# Nanobody substitutions at the surface of a family 2 glycosyltransferase

The surface covered by the nanobody comprised an acidic helix and neighbouring loops bearing both hydrophobic and polar side chains. It belonged to a glycosyltransferase family 2 protein from Bacillales.

Target sequence: MKVSVITAVFNGEAYIQEAIDSILGQTYTDLEYIIVNDGSTDKTREILDRIQDPRVKVIHLPENQGAARCMNLAASHATGEWIAVQDADDISLPRRLELQVEHIRKNPKLVLVGSKIDCISGDEGGN

Starting nanobody sequence: EVQLVESGGGVVQPGGSLRLSCVASRIILSLHIMAWYRQTPGNQRDWLATILRSGRTFYADSVKGRFTVSRDNAKNTVYLQMNSLRPEDTALYYCRDTIKNYWGQGTLVTVSS

Backbone model:
Amino acid sequence: MKVSVITAVFNGEAYIQEAIDSILGQTYTDLEYIIVNDGSTDKTREILDRIQDPRVKVIHLPENQGAARCMNLAASHATGEWIAVQDADDISLPRRLELQVEHIRKNPKLVLVGSKIDCISGDEGGN
Amino acid sequence: EVQLVESGGGVVQPGGSLRLSCVASRIILSLHIMAWYRQTPGNQRDWLATILRSGRTFYADSVKGRFTVSRDNAKNTVYLQMNSLRPEDTALYYCRDTIKNYWGQGTLVTVSS
Repeated sequence: MKVSVITAVFNGEAYIQEAIDSILGQTYTDLEYIIVNDGSTDKTREILDRIQDPRVKVIHLPENQGAARCMNLAASHATGEWIAVQDADDISLPRRLELQVEHIRKNPKLVLVGSKIDCISGDEGGN
Repeated sequence: EVQLVESGGGVVQPGGSLRLSCVASRIILSLHIMAWYRQTPGNQRDWLATILRSGRTFYADSVKGRFTVSRDNAKNTVYLQMNSLRPEDTALYYCRDTIKNYWGQGTLVTVSS
């Protein structure tokens, strides 16, 4: 079961690297990660261009168009059966996607498109 | 090609300690996300700990407070310090490069009286 992770980022040089690393370090490996750079003016582009994981696709916009449009664009490139939202300034716990996939398999009618249930808090040291 | 070689496994009594090492070759370890797993016969590999490029660490509940993952970039080595070992910690222990999805060969830890 392939999961498409999507992130929109604008001027995220202070936090985007760790957000990306938290997704690339997931225990669940069958994922693609689509990142839309919303016309950042800081070092965000340089950080994104250095990613060396073949699961990652980066889309650079020439100017800011807003988070909603960027998330829709990222979703339009998704090829996975399920979409997981990763906010650019948040850290996913290592088992996030594994547990979400397990939940989906137990509830086959469940749809998680556009879910933000795992964003914000910045939890550390947990599963 | 990336190679990960675990070492430091052995036989130890309950309550004892071991330090596992994972030496990486052909990568710059500070640019990678490393994790430790363990496996008992007939079971899937269980995630234990992750260390991000930033040095931020995460632990499975079953080992939190007893195990510590760390990294020495000068030696290109990731460590797993295991304290207060229990018989249920008996397993084959693996390190993993999560970006390149490479695994080591494993090192056996046996905790028995």

All structures and binding effects were model predictions, which experiments might not reproduce. Residues were numbered sequentially along each chain, without an antibody numbering scheme.

In the starting model, binder Ile33 of CDR1 lay against target Asp21, Leu24 and Gly25 on the helix. In CDR2, Leu52 touched target Asp21, Ser54 hydrogen-bonded to target Glu18, and Arg53 and Arg56 formed salt bridges with Asp21 and Glu18, respectively. At the loops, binder Phe58 covered target Ile91, Leu93 and Pro94, framework Trp47 met target Thr27, Pro94 and Arg95, and CDR3 Ile99 met target Asp53.

Each step modified the parent sequence, meaning the best design up to that point.

## CDR3 at the end of the helix

In step 1, the predicted effect of Thr98Met on binding was positive. Binder Thr98 had only grazed target Leu24, Gly25 and Arg55. Methionine packed against Gly25, and binder Ile99 gained contact with Leu24. Glycine leaves the backbone exposed, and a long, flexible, nonpolar side chain probably covered that spot better than threonine. Met98 was carried forward.

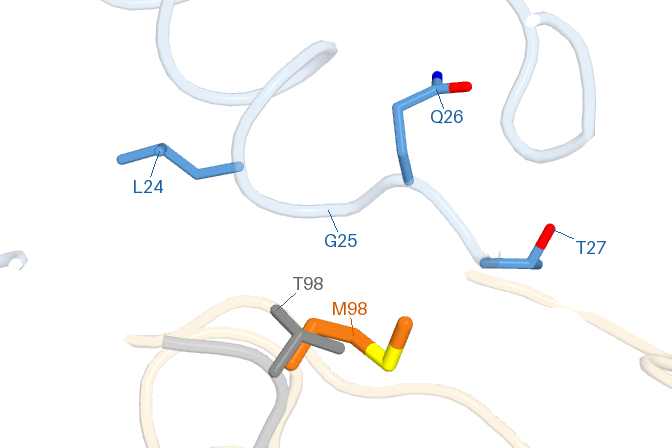
Thr98Met beside target Leu24 to Thr27, with the old side chain in gray, the new one in orange and target residues in blue. Here and below, any dashes link polar atoms that lie close in one sampled model; the text follows the consensus of the predictions, so the two can differ.

With His32Arg/Met98Thr in place in step 2, the binder was predicted to underperform the parent sequence. Neither residue at binder position 32 made steady target contact. Restoring threonine removed the packing on target Gly25 and that of binder Ile99 on target Leu24. This reversal plausibly explained the loss, although Arg32 was not tested separately.

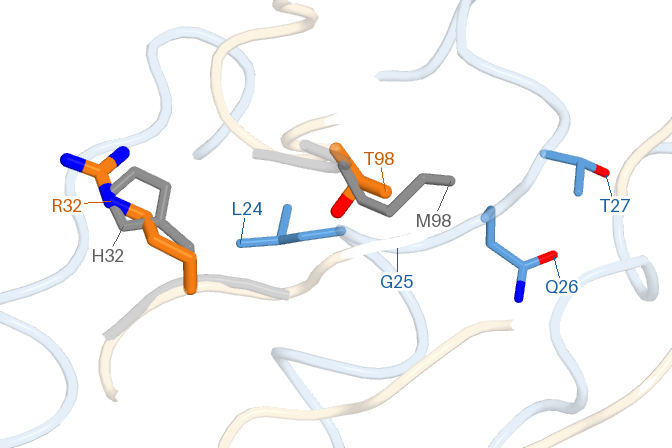
His32Arg/Met98Thr, shown with target Leu24 to Thr27.

Introduced into the parent sequence in step 3, Met98Glu produced a large loss in computed binding. Methionine had covered target Gly25, whereas the variant could not be placed reliably. A carboxylate would probably be costly to bury there, particularly beside an acidic helix.

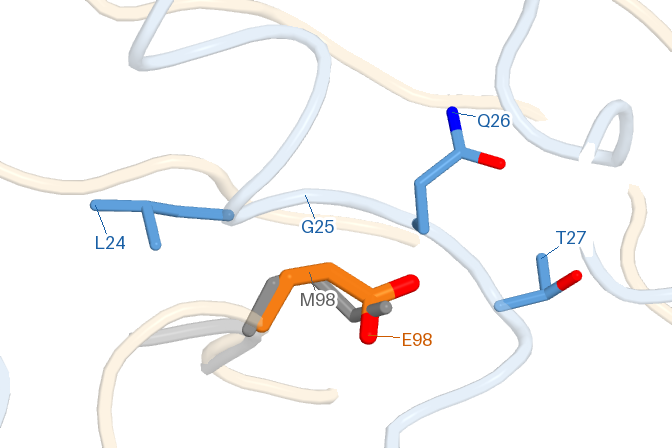
Met98Glu overlaid on the parent pose, near target Leu24 to Thr27.

## CDR2 and CDR1 along the helix and hydrophobic patch

With Arg53Asn/Arg56His in step 4, the binder was expected to bind much less tightly. The salt bridges to target Asp21 and Glu18 both became hydrogen bonds, and the arginines' packing, including that on target Ile91, disappeared. Binder Leu52 gained contact with Glu18. Shorter, largely neutral side chains apparently complemented the two carboxylates poorly, although the cost of each substitution was not resolved.

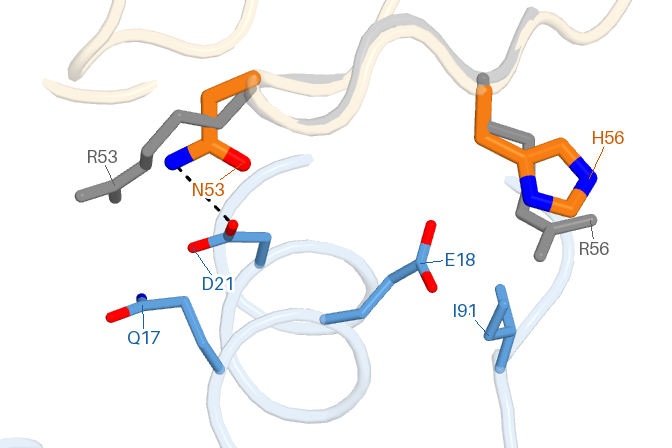
Arg53Asn/Arg56His with target Gln17, Glu18, Asp21 and Ile91.

In step 5, the modelled effect of Arg56Tyr/Phe58Asn on binding was strongly negative. Tyrosine preserved contact with target Ile91 but lost the salt bridge to Glu18. Asparagine retained only target Pro94 from the patch that phenylalanine had covered. Lost charge pairing and reduced hydrophobic burial could both have contributed.

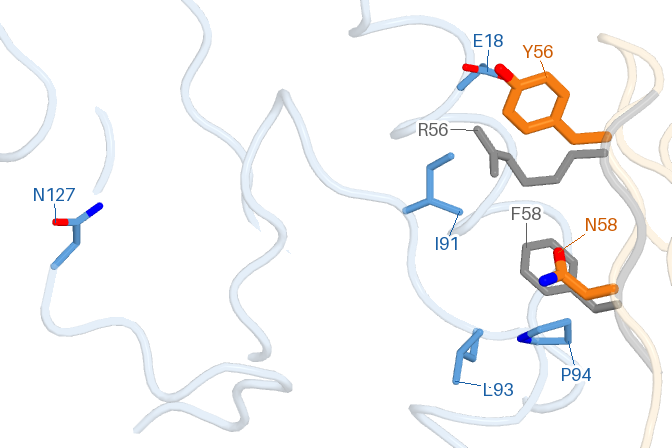
Arg56Tyr/Phe58Asn with target Glu18, Ile91, Leu93 and Pro94.

Carrying Leu52Ile/Phe58Leu in step 6, the binder fell far below the parent sequence in predicted binding. In the parent, Leu52 had only brushed target Glu18 and Asp21, while Phe58 spanned target Ile91, Leu93 and Pro94. No dependable binding geometry emerged for the variant. Both substitutions preserved hydrophobicity, suggesting that shape mattered at one or both positions.

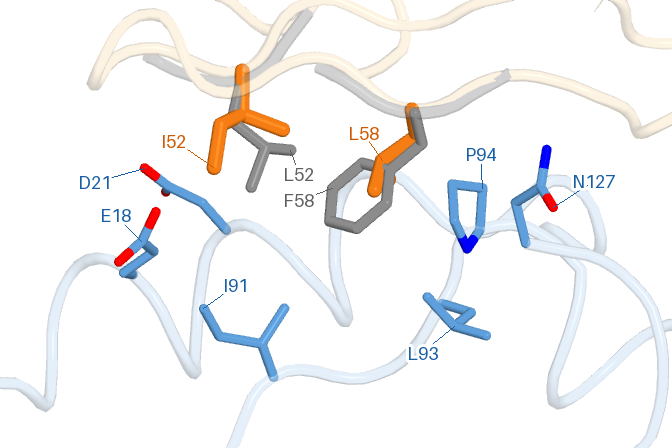
Leu52Ile/Phe58Leu overlaid on the parent pose, with target Glu18, Asp21, Ile91, Leu93 and Pro94.

In step 7, introducing Ile33Lys caused a large predicted loss in binding. Isoleucine had rested on target Asp21, Leu24 and Gly25, and the lysine variant's placement was uncertain. Despite the nearby aspartate, this site appeared to suit a compact nonpolar side chain better than a long, charged one.

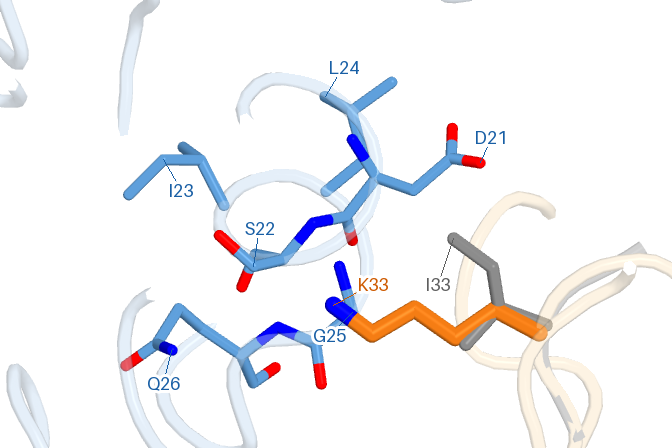
Ile33Lys overlaid on the parent pose, beside target Asp21 to Gln26.

With Arg53Ser in step 8, weaker binding was expected. Serine hydrogen-bonded to target Asp21, where arginine had supplied both packing and a salt bridge. This single substitution suggested that a small, neutral donor could not fully replace arginine's reach and charge.

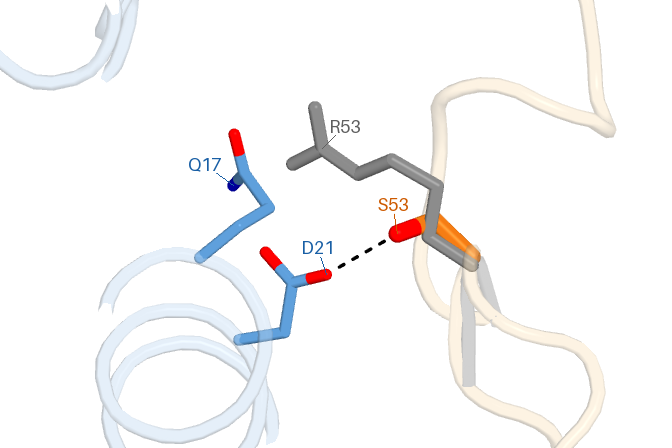
Arg53Ser with target Gln17 and Asp21.

## CDR3 and the surrounding target loops

In step 9, the computed effect of Leu31Thr/Met98Gly on binding was strongly negative. Binder position 31 lacked a stable target contact before and after. Gly98 gave up the packing on target Gly25 and only skimmed Leu24 and Arg55, while binder Ile99 lost its packing on Leu24. These changes pointed to removal of the methionine as the likelier cause.

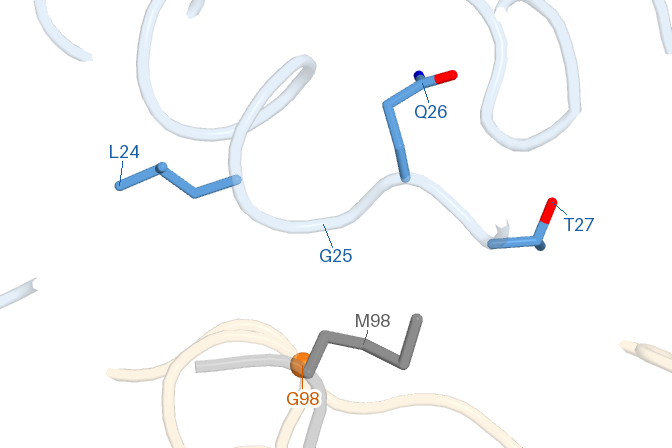
Met98Gly from the paired substitution, with target Leu24 to Thr27.

With Phe58Ile/Arg96Trp in place in step 10, the binder was predicted to underperform the parent sequence by a wide margin. Phe58 had covered target Ile91, Leu93 and Pro94, whereas binder Arg96 had lightly touched target Thr27 and Thr29. The variant yielded no reliable complex, so loss of the phenyl ring could not be distinguished from the change in bulk and charge at position 96.

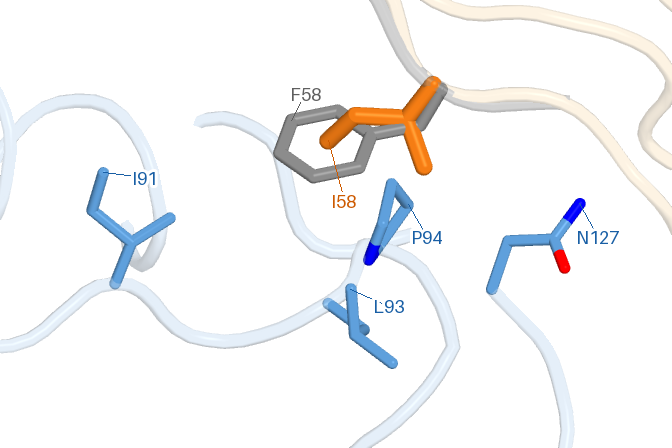
Phe58Ile overlaid on the parent pose, with target Ile91, Leu93 and Pro94.

Introduced alone in step 11, Met98Gly produced a large loss in modelled binding. Glycine formed a backbone hydrogen bond to target Arg55, but the packing on target Gly25 and that of binder Ile99 on target Leu24 again disappeared. Removing the methionine was therefore sufficient for a large loss without Leu31Thr, perhaps through both reduced packing and a looser CDR3.

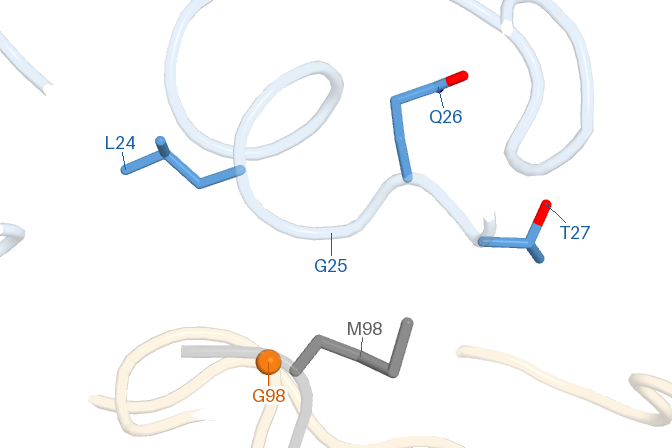
Met98Gly beside target Leu24 to Thr27.

With Ile99Met in step 12, the binder was expected to bind more tightly. Isoleucine had packed against target Leu24, whereas methionine made only glancing contact with target Gln52, Asp53 and Arg55. The contacts did not explain the gain. Met99 joined Met98 in the parent sequence.

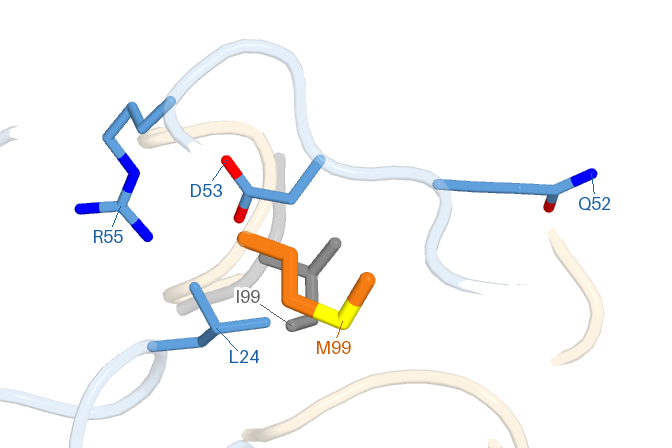
Ile99Met with target Leu24, Gln52, Asp53 and Arg55.

In step 13, the predicted effect of Asn101Asp was about neutral. Asparagine had no persistent target contact, and aspartate scarcely reached target Thr29. The added charge was probably tolerated because it lay at the edge of the interface. It was not retained.

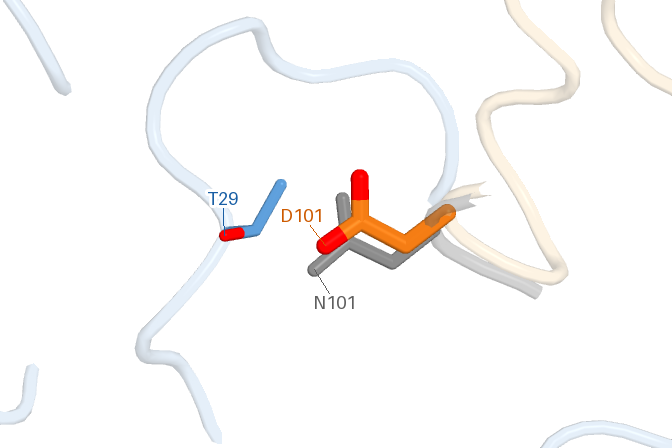
Asn101Asp near target Thr29.

With Leu52Tyr/Met98Gln in step 14, the binder fell well short of the parent sequence in computed binding. Tyrosine replaced leucine's marginal contacts with packing on target Asp21 and Ser22 and a hydrogen bond to the target Ser92 backbone. Glutamine still covered target Gly25 and hydrogen-bonded to the target Gln26 backbone, but binder Arg56 lost its packing on target Glu18. Crowding within CDR2 or burial of a polar amide may have outweighed the new contacts.

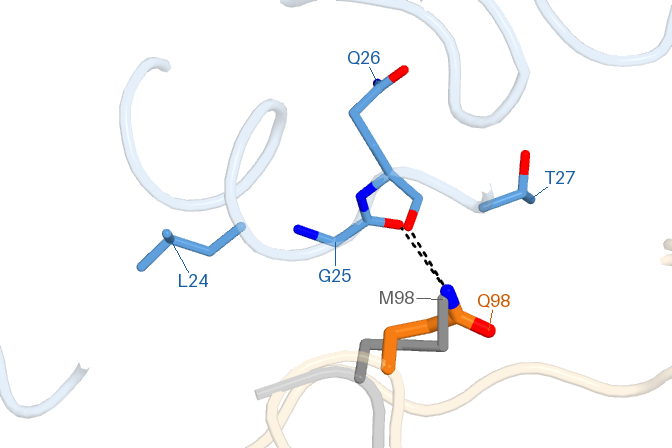
Met98Gln with target Leu24 to Thr27.

## Central contacts and the rim

Introduced into the parent sequence in step 15, Ile33Ser/Phe58Leu sharply reduced predicted binding. The original side chains had covered the target helix and the patch around target Leu93, and the variant had no well-defined placement. Both substitutions removed nonpolar surface, a plausible cause that could not be assigned to either alone.

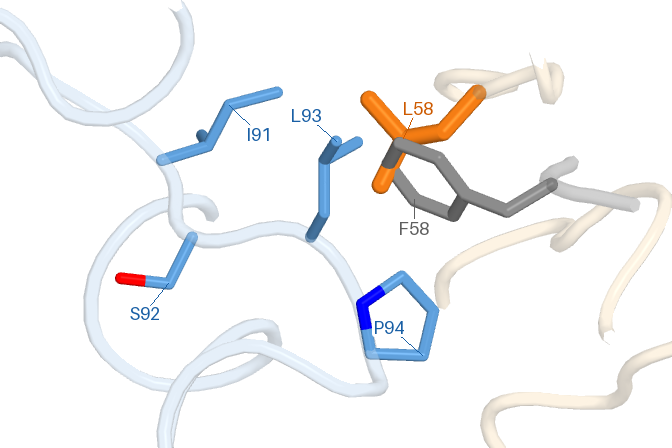
Phe58Leu with target Ile91 to Pro94.

With Asn101Ser in step 16, the binder was expected to bind about as tightly as before. Serine made a faint contact with target Thr29, where asparagine had made no steady one. As with aspartate, this peripheral position seemed to matter little, and Asn101 was kept.

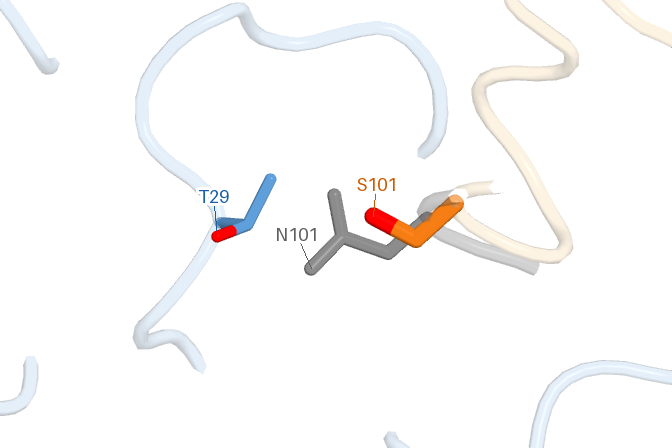
Asn101Ser near target Thr29.

In step 17, the modelled effect of Leu31Asn/Lys100Gly on binding was positive. Binder position 31 remained without steady contact, and glycine lost the lysine's slight touch on target Gln52. Direct contacts thus offered no explanation, although altered loop conformation was possible. Both substitutions entered the parent sequence, their separate contributions unknown.

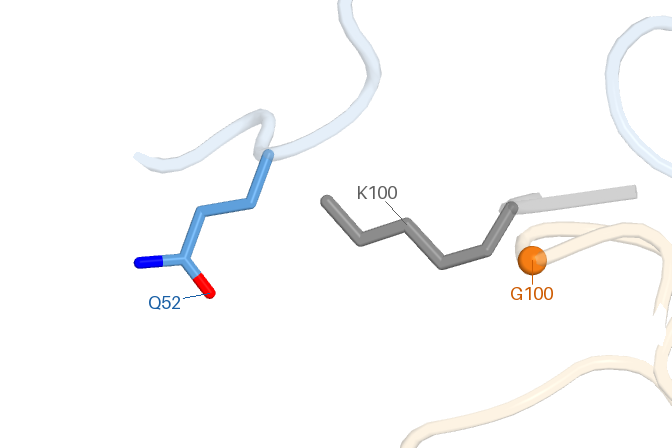
Lys100Gly near target Gln52.

With Arg53Ile in place in step 18, the binder was predicted to underperform the parent sequence. Isoleucine packed against target Asp21 but could not reproduce the salt bridge. Together with the serine result, this suggested that neither packing nor a neutral hydrogen bond made up for the positive charge.

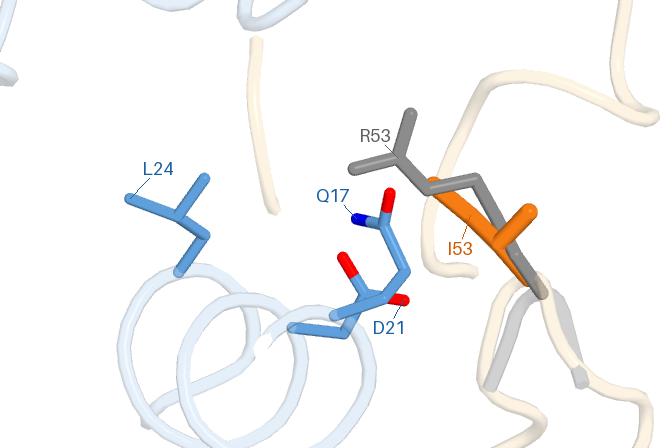
Arg53Ile with target Gln17, Asp21 and Leu24.

In step 19, introducing Arg56Gln produced a loss in computed binding. Arginine had paired with target Glu18 and packed against both it and target Ile91, whereas glutamine only grazed them. The shorter, neutral side chain presumably lacked the charge and reach to serve both partners.

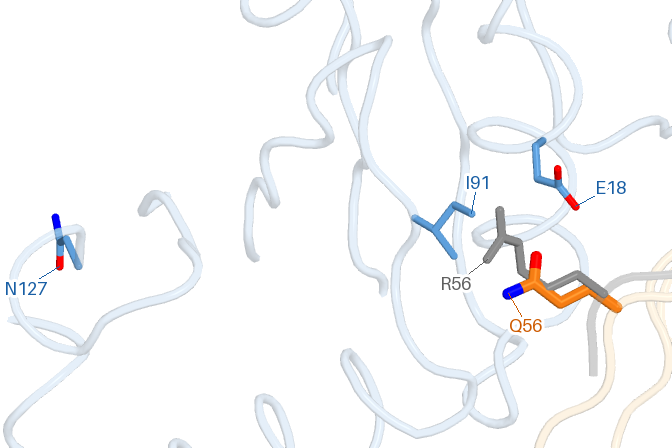
Arg56Gln with target Glu18, Ile91 and Asn127.

## The interface as a whole

The best design was that of step 17, which carried Leu31Asn/Thr98Met/Ile99Met/Lys100Gly. It was predicted to bind far better than the starting nanobody, and its interface was modelled with confidence.

Final nanobody sequence: EVQLVESGGGVVQPGGSLRLSCVASRIILSNHIMAWYRQTPGNQRDWLATILRSGRTFYADSVKGRFTVSRDNAKNTVYLQMNSLRPEDTALYYCRDMMGNYWGQGTLVTVSS

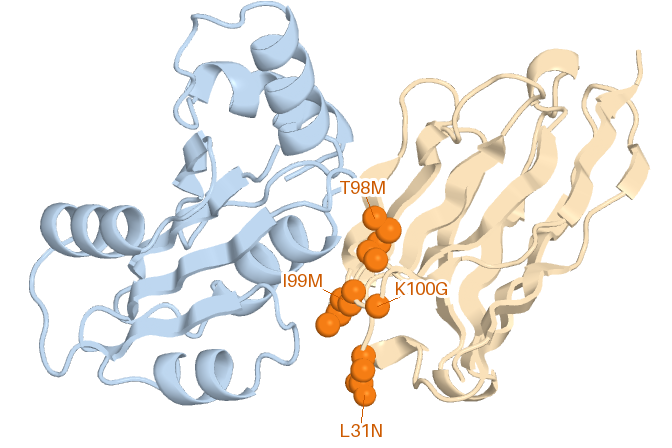
The final complex, with the target in pale blue, the binder in pale orange and side chains differing from the start as orange spheres.

The predictions favored long, positively charged side chains opposite the acidic helix, with binder Arg53 on target Asp21 and binder Arg56 on target Glu18. They also favored nonpolar cover nearby: binder Ile33 on target Asp21, Leu24 and Gly25, binder Met98 on Gly25, and aromatic binder Phe58 across target Ile91, Leu93 and Pro94. The evidence for Phe58, as for binder Leu52, came only from paired substitutions. Binder Trp47 and Ser54 kept their contacts but were never varied.

At the binder's rim, Met99 and the Asn31/Gly100 pair were preferred for unresolved reasons, while position 101 tolerated aspartate or serine. The models argued against neutralizing either arginine, placing lysine at position 33, or exchanging Met98 for glycine or glutamate. New hydrogen bonds did not rescue predicted binding in variants that had lost these salt bridges or nonpolar contacts.